# Mapping a nanobody interface on a plant bug carbonyl reductase

The surface covered by the binder is a shallow, mixed patch: aromatic residues from a helix and from the target's C-terminal end lie beside charged and polar loops. The target is carbonyl reductase [NADPH] 1 from *Lygus hesperus*, possibly a single domain of it, and the binder is a nanobody. Structures and binding effects alike are computed by a model, not measured.

Target sequence: MPGAPEPLELQVVETLKTNYYALKNVCNALFPLLRPHARVVTLSSIAGHLERMVPGEELRKKFADPDLTEEKLDQLMQDFVRDVKDGSYKEKGWPTVPYTAYAVSKVAASALTRIQHQRFLKDPREDIVINHVHPGYVDTDLVGHQGPLTTDQGAEAPVYAALLPANCKSPRGDFIWHTKEIVDWVNGPCPSAW

Starting nanobody: QVQLVESGGGSVQAGGSLRLSCAASGSGFMIIIEGWYRQAPGKQRELVAAIDFNDSTKYADFVKGRFTISRDNAKNTVYLQMNSLKPEDTAVYYCKATFIPLGGSGSSHSYWGQGTQVTVSS

Modelled complex:
């Protein structure tokens, strides 16, 4: 049967590979090429909001640690894979919503952005800004039966973040909502999805 | 291939009840069914009820406690239980869902179903 669901463990590995590890690899390849005043926008999600999505207080503390490193974040992703494999992920405080792997991958993408922001603060190239954005969900229109309906607002926040003026003080390393407002990624409250 | 299918519409007398279903499928996507909108002839499409994937709900003011949105994750289906129906509820009811690619950098897109007619007679 085409489209049969994969086992959860495999879905987790594949999702992290694409949404976290591939993102990190692209960043590592491209960040050396950035010029002063570069603007980097990482697409996260409402499903990537720490307070909203991670029930475990101890896990939230680890993700929120201002001294979190890429090594420790990679270890958290390996811990997630292990906890799914052995069936303990719910009691360990990982997300239990549908599509848990997607949520964890987006939390990780946002956490990575926060790490990269701290790194850019020490970078000799001045005024490199990185932010993470929930772009909202693009309504699409389509003539026909199950075609999409288009309402074009999904690009506003990413474009805003990409075009921040030189030497802006804010946003920097921030979680930006589709409305262009800064949302507290660690403590919330996270706005409604709709 | 994605599918979003409404069912459960029909004709009913004022005061009656209907239960609408919205079933969604699409290999390779995370599917978040937002909920229900309606459109009467000559009117703009308007929100009726929405449900977040953490089960928070939102209702339009005109619902006034008469409708209940719910979700069955095992069936990937969202329901709208409509009670105490009034002639003013006559409309085509659409479900709306967002399809998010699971393994790529592709964009999420929202889709509407084809709609199901609800007709409430006096």
């Amino acid at each position: 049967m085409p489209g049969a669901p994969e086992p959860l463990e495999l879905q987790v590995v594949e999702t992290l590979k694409t949404n976290y590890y591939a993102l990190k690899n692209v960043c590592n390849a491209l960040f050396p090429l950035l010029r002063p005043h570069a603007r980097v926008v990482t697409l996260s999600s409402i499903a990537g909001h720490l307070e909203r999505m991670v029930p475990g207080e101890e896990l939230r503390k680890k993700f929120a640690d201002p001294d979190l490193t890429e090594e420790k974040l990679d270890q958290l992703m390996q811990d997630f894979v292990r906890d799914v494999k052995d069936g303990s992920y719910k009691e360990k405080g990982w997300p239990t919503v549908p599509y848990t792997a997607y949520a964890v991958s987006k939390v990780a993408a946002s956490a990575l952005t926060r790490i990269q922001h701290q790194r850019f603060l020490k970078d000799p190239r001045e005024d490199i800004v990185i932010n993470h954005v929930h772009p909202g969900y693009v309504d699409t229109d389509l003539v026909g039966h199950q075609g999409p309906l288009t309402t074009d607002q999904g690009a506003e926040a990413p474009v805003y973040a990409a075009l921040l003026p030189a030497n802006c003080k804010s946003p920097r390393g921030d979680f930006i909502w589709h409305t262009k407002e800064i949302v507290d990624w660690v403590n919330g409250p996270c706005p409604s999805a709709w | 291939q994605v599918q979003l299918v409404e069912s459960g519409g029909g004709s009913v007398q004022a005061g009656g009840s209907l239960r609408l279903s919205c079933a969604a499928s699409g290999s390779g996507f995370m599917i978040i069914i937002e909920g229900w909108y309606r459109q009467a002839p000559g009117k703009q499409r308007e929100l009726v009820a929405a449900i977040d994937f953490n089960d928070s709900t939102k209702y339009a003011d005109f619902v006034k406690g008469r409708f209940t949105i719910s979700r069955d994750n095992a069936k990937n289906t969202v329901y709208l239980q409509m009670n105490s129906l009034k002639p003013e509820d006559t409309a085509v009811y659409y479900c709306k869902a967002t399809f998010i690619p699971l393994g790529g950098s592709g964009s999420s897109h929202s889709y509407w179903g084809q709609g199901t007619q609800v007709t409430v007679s006096s």

Binder residues are numbered sequentially along the chain, not by an antibody scheme. In the starting model, CDR1 residues M30, I32 and E34 meet the target's Y99, Y102 and W194. In CDR2, D52 forms a salt bridge with the target's R52, while F53 sits against its A47, M53 and V97. CDR3 spans the rest: K96 pairs with the target's D139, I100 touches its Y102 and Y137, and S110 hydrogen-bonds through its backbone to T140. This nanobody is the first working design.

## 1. G103Y + G104Q

These paired CDR3 mutations are predicted to leave the stability of the complex about unchanged, so the working design stays as it is. G103 loses its backbone hydrogen bond to the target's T18. In exchange, Y103 hydrogen-bonds to E6 and rests against E14 and T15, while Q104 has only slight contact with T18. The new tyrosine contacts may offset the lost bond.

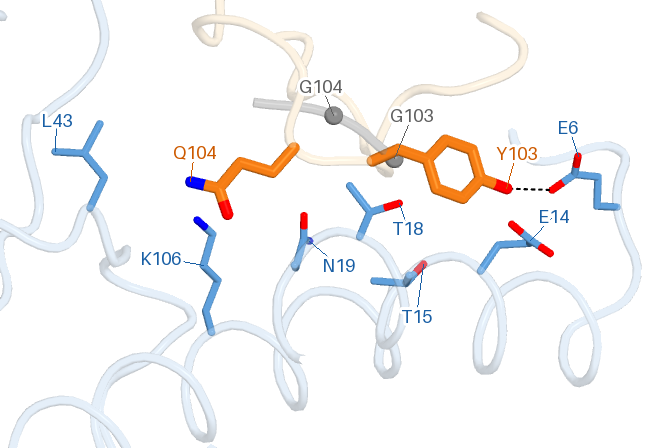
Close-up of G103Y + G104Q, with old side chains gray, new ones orange and target residues E6, E14, T15, T18, N19, L43 and K106 blue. Throughout, dashed lines are the polar contacts of just the one model drawn; the discussion ignores those that don't recur across predictions.

## 2. N54P

At the tip of CDR2, N54P is predicted to stabilize the complex strongly, and it is carried forward. N54 only grazes the target's R52; P54 grazes R52 and Y99. The larger gains are next door, where D52 adds a hydrogen bond to S192 and the backbone of F53 bonds to R52. Proline's rigidity may help hold this loop in a suitable shape.

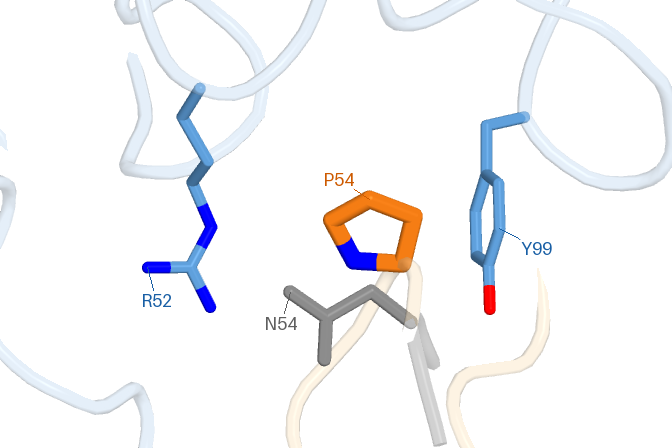
Close-up of N54P with the target's R52 and Y99.

## 3. G106N + S110D

With both mutations in CDR3, the complex is predicted to be strongly destabilized, and the working design is kept. Before the change, G106 has no lasting contact, while the backbone of S110 hydrogen-bonds to the target's V138 and T140. The model finds no reliable placement for the variant. A negative charge at 110, near the target's D139 and D141, may be repelled, but the pair leaves the blame unassigned.

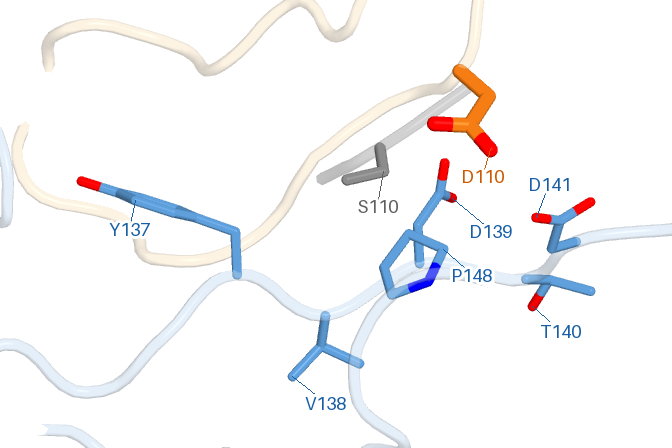
Close-up of S110D with the target's Y137, V138, D139, T140, D141 and P148.

## 4. G104Q

Tested alone in CDR3, G104Q is predicted to destabilize the complex, and is not kept. G104 makes a backbone hydrogen bond to the target's N19; Q104 merely brushes T18. Two bonds elsewhere also vanish, from I51 to W194 and from R71 to Y99. The bulkier side chain probably fits less well here.

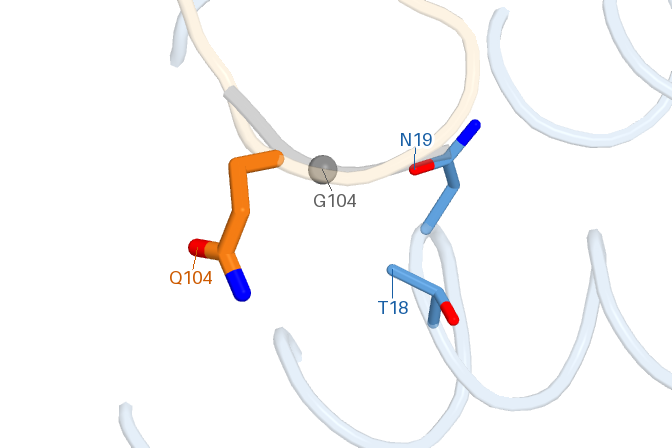
Close-up of G104Q with the target's T18 and N19.

## 5. S108L

S108L, late in CDR3, is predicted to destabilize the complex strongly, so the working design is unchanged. S108 touches the target's Y137, and L108 reaches both Y102 and Y137. Yet the whole binder shifts: I32 and E34 lose W194, and M30 trades Y102 for P98. The larger leucine probably gains its local contact at the expense of the wider fit.

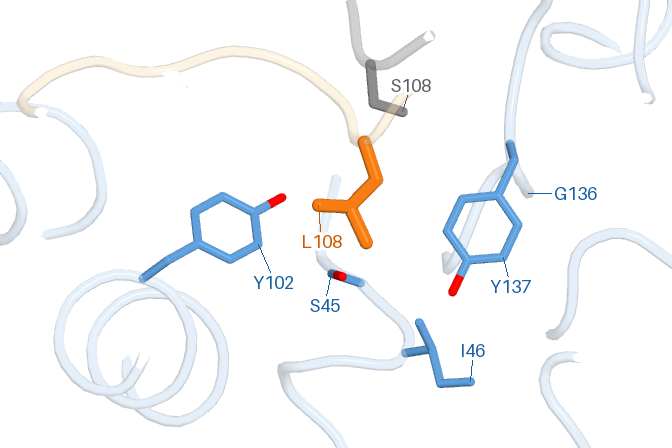
Close-up of S108L with the target's S45, I46, Y102, G136 and Y137.

## 6. S108L + S110D

Joining these two CDR3 mutations is predicted to destabilize the complex strongly, and neither is carried forward. S108 starts against the target's Y137, and S110 starts with backbone bonds to V138 and T140. No dependable pose emerges for the variant, so its new contacts cannot be read. S108L is already harmful alone in the model; what S110D adds remains unclear.

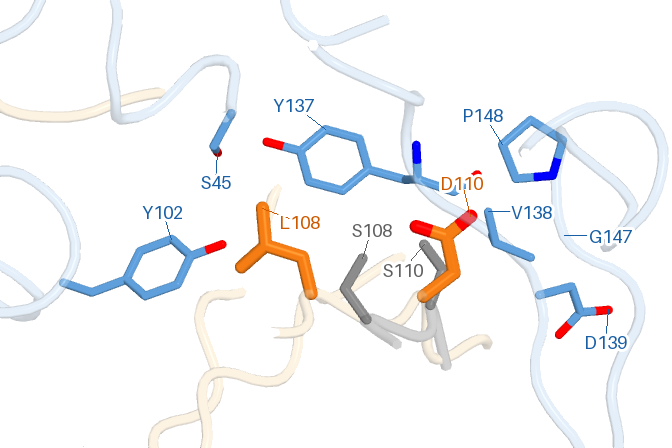
Close-up of S108L + S110D with the target's S45, Y102, Y137, V138, D139, G147 and P148.

## 7. K96H + L102Q

This pair, at two separate points of CDR3, is predicted to be strongly destabilizing, and the working design stands. K96 forms a salt bridge with the target's D139 and lies against P148; H96 keeps P148 and adds Y137 but loses the salt bridge. L102 leaves Q11 and N19, and Q102 only skims P5 and E6. The binder also shifts, and I32 and I51 lose W194. Losing a charge pair and a greasy contact together plausibly explains the result, without separating the two.

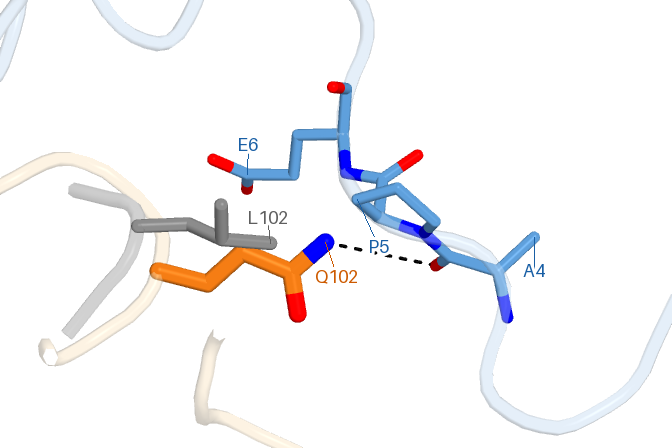
Close-up of L102Q with the target's A4, P5 and E6, the old binder laid onto the new pose.

## 8. K96G + I100V

Here too the complex is predicted to be strongly destabilized, and both CDR3 mutations are dropped. G96 has no side chain to replace K96's salt bridge with the target's D139 or its contact with P148. V100 still touches Y102 and adds Y99. The binder shifts, again parting I32 and I51 from W194. The missing lysine charge is a likely contributor, though I100V is not tested alone.

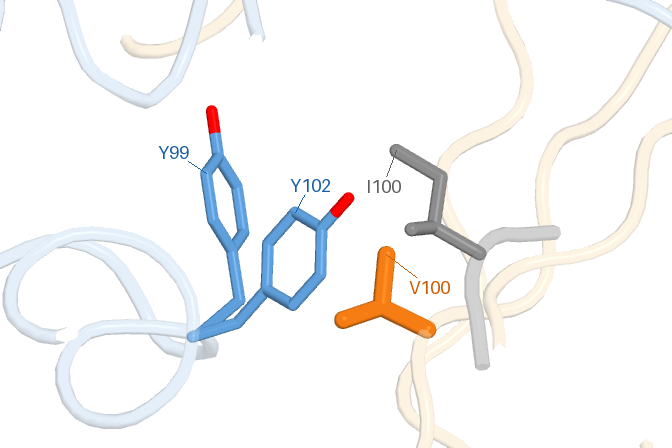
Close-up of I100V with the target's Y99 and Y102.

## 9. E34D

In CDR1, E34D is predicted to be roughly neutral for the stability of the complex, so the working design is retained. E34 lies against the target's W194, which the shorter D34 scarcely reaches. I32 also loses W194, and W112 loses H145. The charge is conserved, but the contacts do not explain why these losses cost so little.

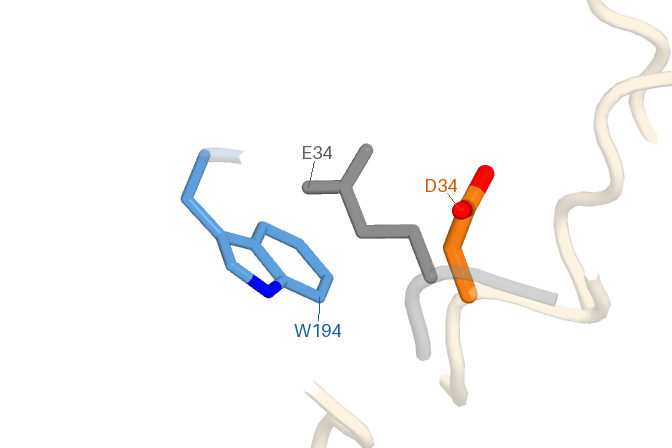
Close-up of E34D with the target's W194.

## 10. H109Y

H109Y, near the end of CDR3, is predicted to destabilize the complex strongly and is set aside. H109 sits against the target's T140. With Y109 the model gives no trustworthy placement, so no replacement contact can be described. Tyrosine's greater bulk may be hard to fit here.

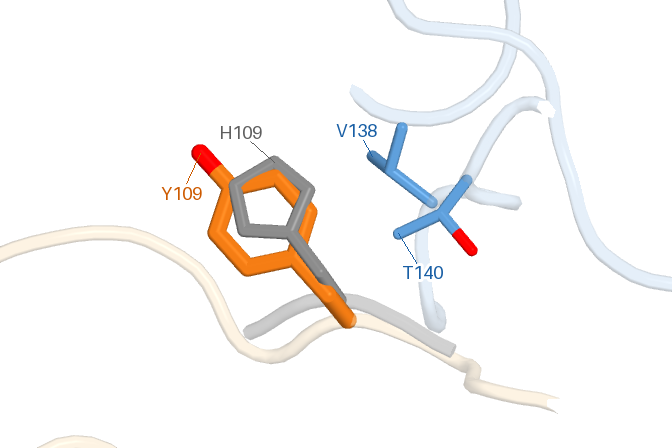
Close-up of H109Y with the target's V138 and T140.

## 11. D52E + S110Y

Changing CDR2 and CDR3 together is predicted to destabilize the complex strongly, leaving the working design in place. D52 holds a salt bridge with the target's R52 and bonds to S192 and to the backbone of A193; S110 supplies backbone bonds to V138 and T140. The variant has no reliable pose. E52 keeps the charge but is longer, and Y110 is much larger, so either change in size may disturb the fit.

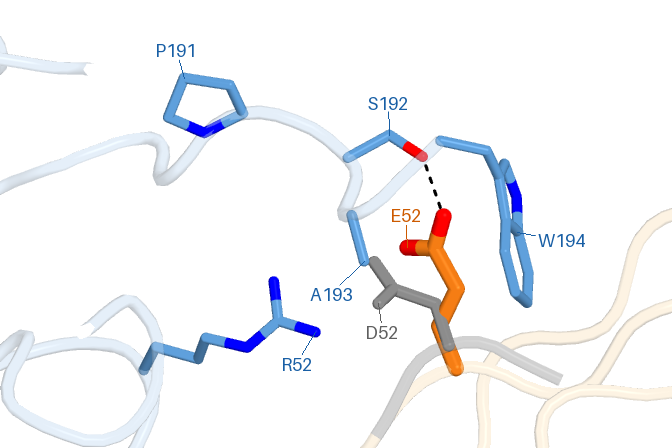
Close-up of D52E with the target's R52, P191, S192, A193 and W194.

## 12. P54V

Replacing the CDR2 proline with valine is predicted to destabilize the complex strongly, so P54 remains. V54 actually makes more local contact than P54, resting on the target's R52 and M53 with a backbone bond to R52. Elsewhere the shifted pose loses D52's bond to S192 and the contacts of I32 and I51 with W194. Valine is greasy but lacks proline's rigid ring, which may be what matters.

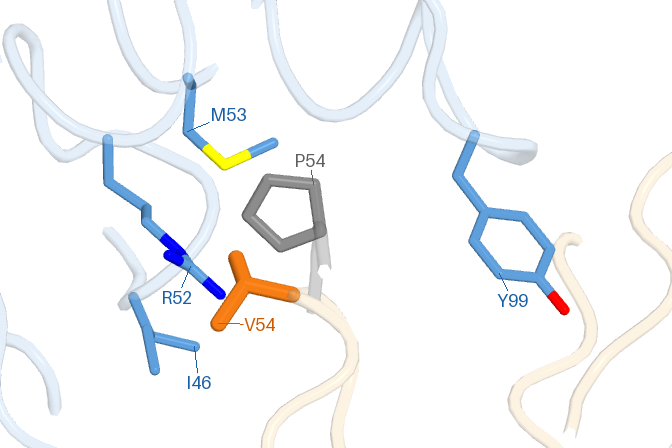
Close-up of P54V with the target's I46, R52, M53 and Y99.

## 13. L102Y + Y111S

For this CDR3 pair, strong destabilization of the complex is predicted, and the working design is not replaced. L102 touches the target's Q11 and bonds to N19 through its backbone; Y102 keeps Q11, adds P5 and loses N19. Y111 has slight contact with T140 and D141, of which S111 retains only T140. The binder moves, and I32 and I51 lose W194. The bulkier Y102 may push the loop away, but Y111S could also contribute.

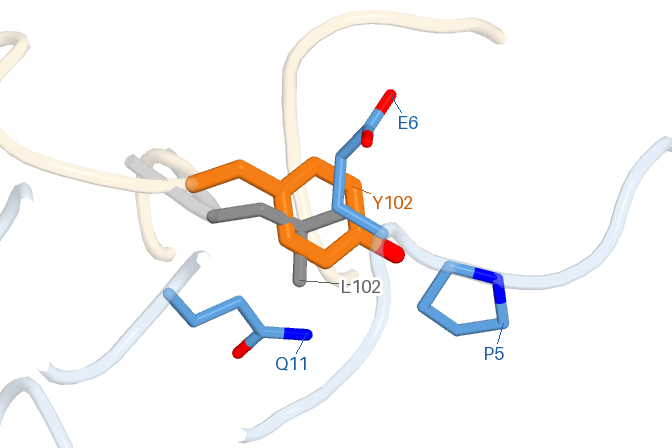
Close-up of L102Y with the target's P5, E6 and Q11, the old binder laid onto the new pose.

## 14. S110T + Y111T

Two threonines at the end of CDR3 are predicted to destabilize the complex, and they are not adopted. S110 gives up its backbone bonds to the target's V138 and T140, while T110 bonds to D139. T111 loses the slight contacts of Y111. K58 gains W194, but I32, E34 and I51 all lose it. One new polar bond probably does not repay these losses.

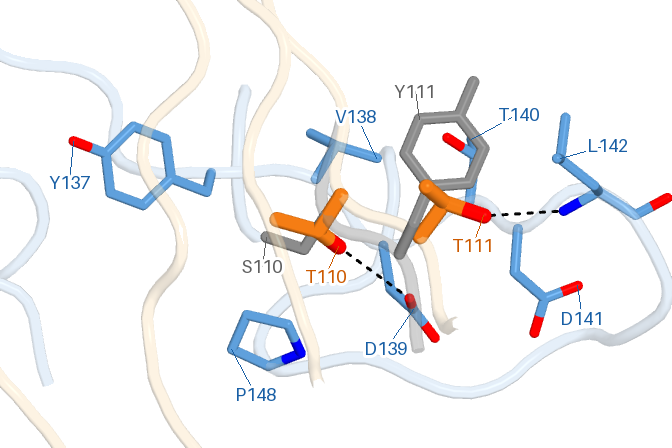
Close-up of S110T + Y111T with the target's Y137, V138, D139, T140, D141, L142 and P148.

## 15. G106N + S107R

This neighbouring CDR3 pair is predicted to stabilize the complex, and both mutations enter the working design. G106 has no lasting contact, whereas N106 rests on the target's L43 and hydrogen-bonds to K106. Neither S107 nor R107 holds a steady contact, and S110 loses its backbone bond to T140. The polar N106 probably helps, although R107's share is untested.

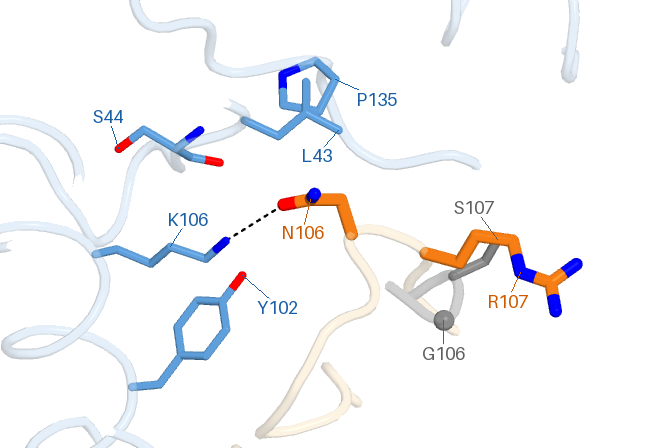
Close-up of G106N + S107R with the target's L43, S44, Y102, K106 and P135, the old binder laid onto the new pose.

## 16. S105G + S108L

On the updated working design, this CDR3 pair is predicted to destabilize the complex strongly, and it is rejected. S105 has no lasting contact, and S108 lightly touches the target's Y137 and V138. The model cannot place the variant reliably. Leucine's bulk at 108 is again a plausible cause, while S105G is never isolated.

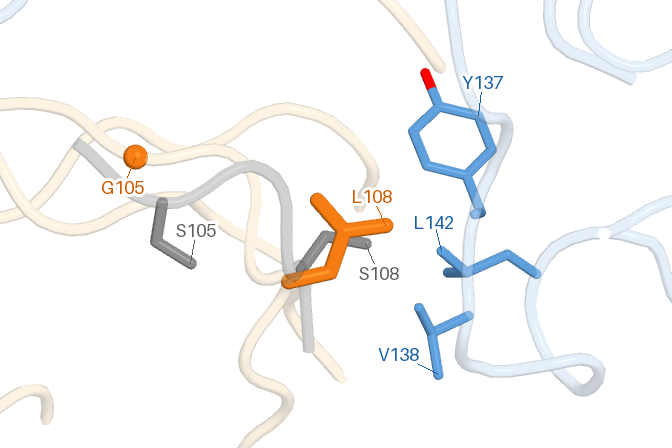
Close-up of S105G + S108L with the target's Y137, V138 and L142.

## The final design and what this target wants

The best design overall carries N54P, G106N and S107R, and is predicted to form a far more stable complex than the starting nanobody. Its modelled pose is held with moderate confidence.

Final nanobody: QVQLVESGGGSVQAGGSLRLSCAASGSGFMIIIEGWYRQAPGKQRELVAAIDFPDSTKYADFVKGRFTISRDNAKNTVYLQMNSLKPEDTAVYYCKATFIPLGGSNRSHSYWGQGTQVTVSS

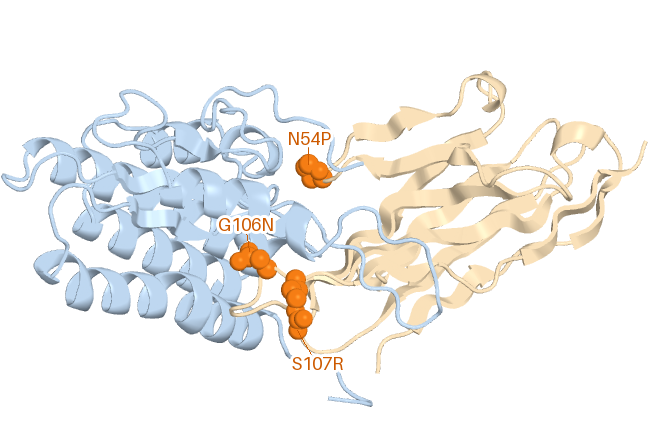
The whole final complex, target pale blue and binder pale orange, with side chains that differ from the start as orange spheres.

The predictions favor a binder that grips the target's C-terminal end and its neighbouring loops through CDR2. Position 52 suits a short acidic side chain, which pairs with the target's R52 and bonds to S192 and A193; glutamate fails there, though only alongside S110Y. F53 supplies an aromatic surface for M53, Y99 and W194. At 54, proline is favored over both asparagine and valine, even though valine makes more local contact than proline did when they were compared.

CDR1 adds greasy contacts from M30 and I32 to Y99, Y102 and W194. Position 34 seems tolerant, since aspartate does about as well as glutamate.

In CDR3, small residues are favored at 104 and 108, where glutamine and leucine respectively are predicted to do harm alone. Histidine is favored over tyrosine at 109. Serine at 110 looks preferable to aspartate, tyrosine or threonine, but each was tried only in a pair. The same doubt covers K96, whose positive charge faces D139 in earlier models, and L102, whose greasy side chain meets Q11. Asparagine at 106 can reach L43 and K106; it accompanies a gain with S107R but a loss with S110D, so its value depends on its company or its own effect is masked.

What to avoid, then, is added bulk in the tight parts of CDR3 and the loss of well-placed charges. Extra contact at one residue is a poor guide when the rest of the binder must shift away from W194 to make it.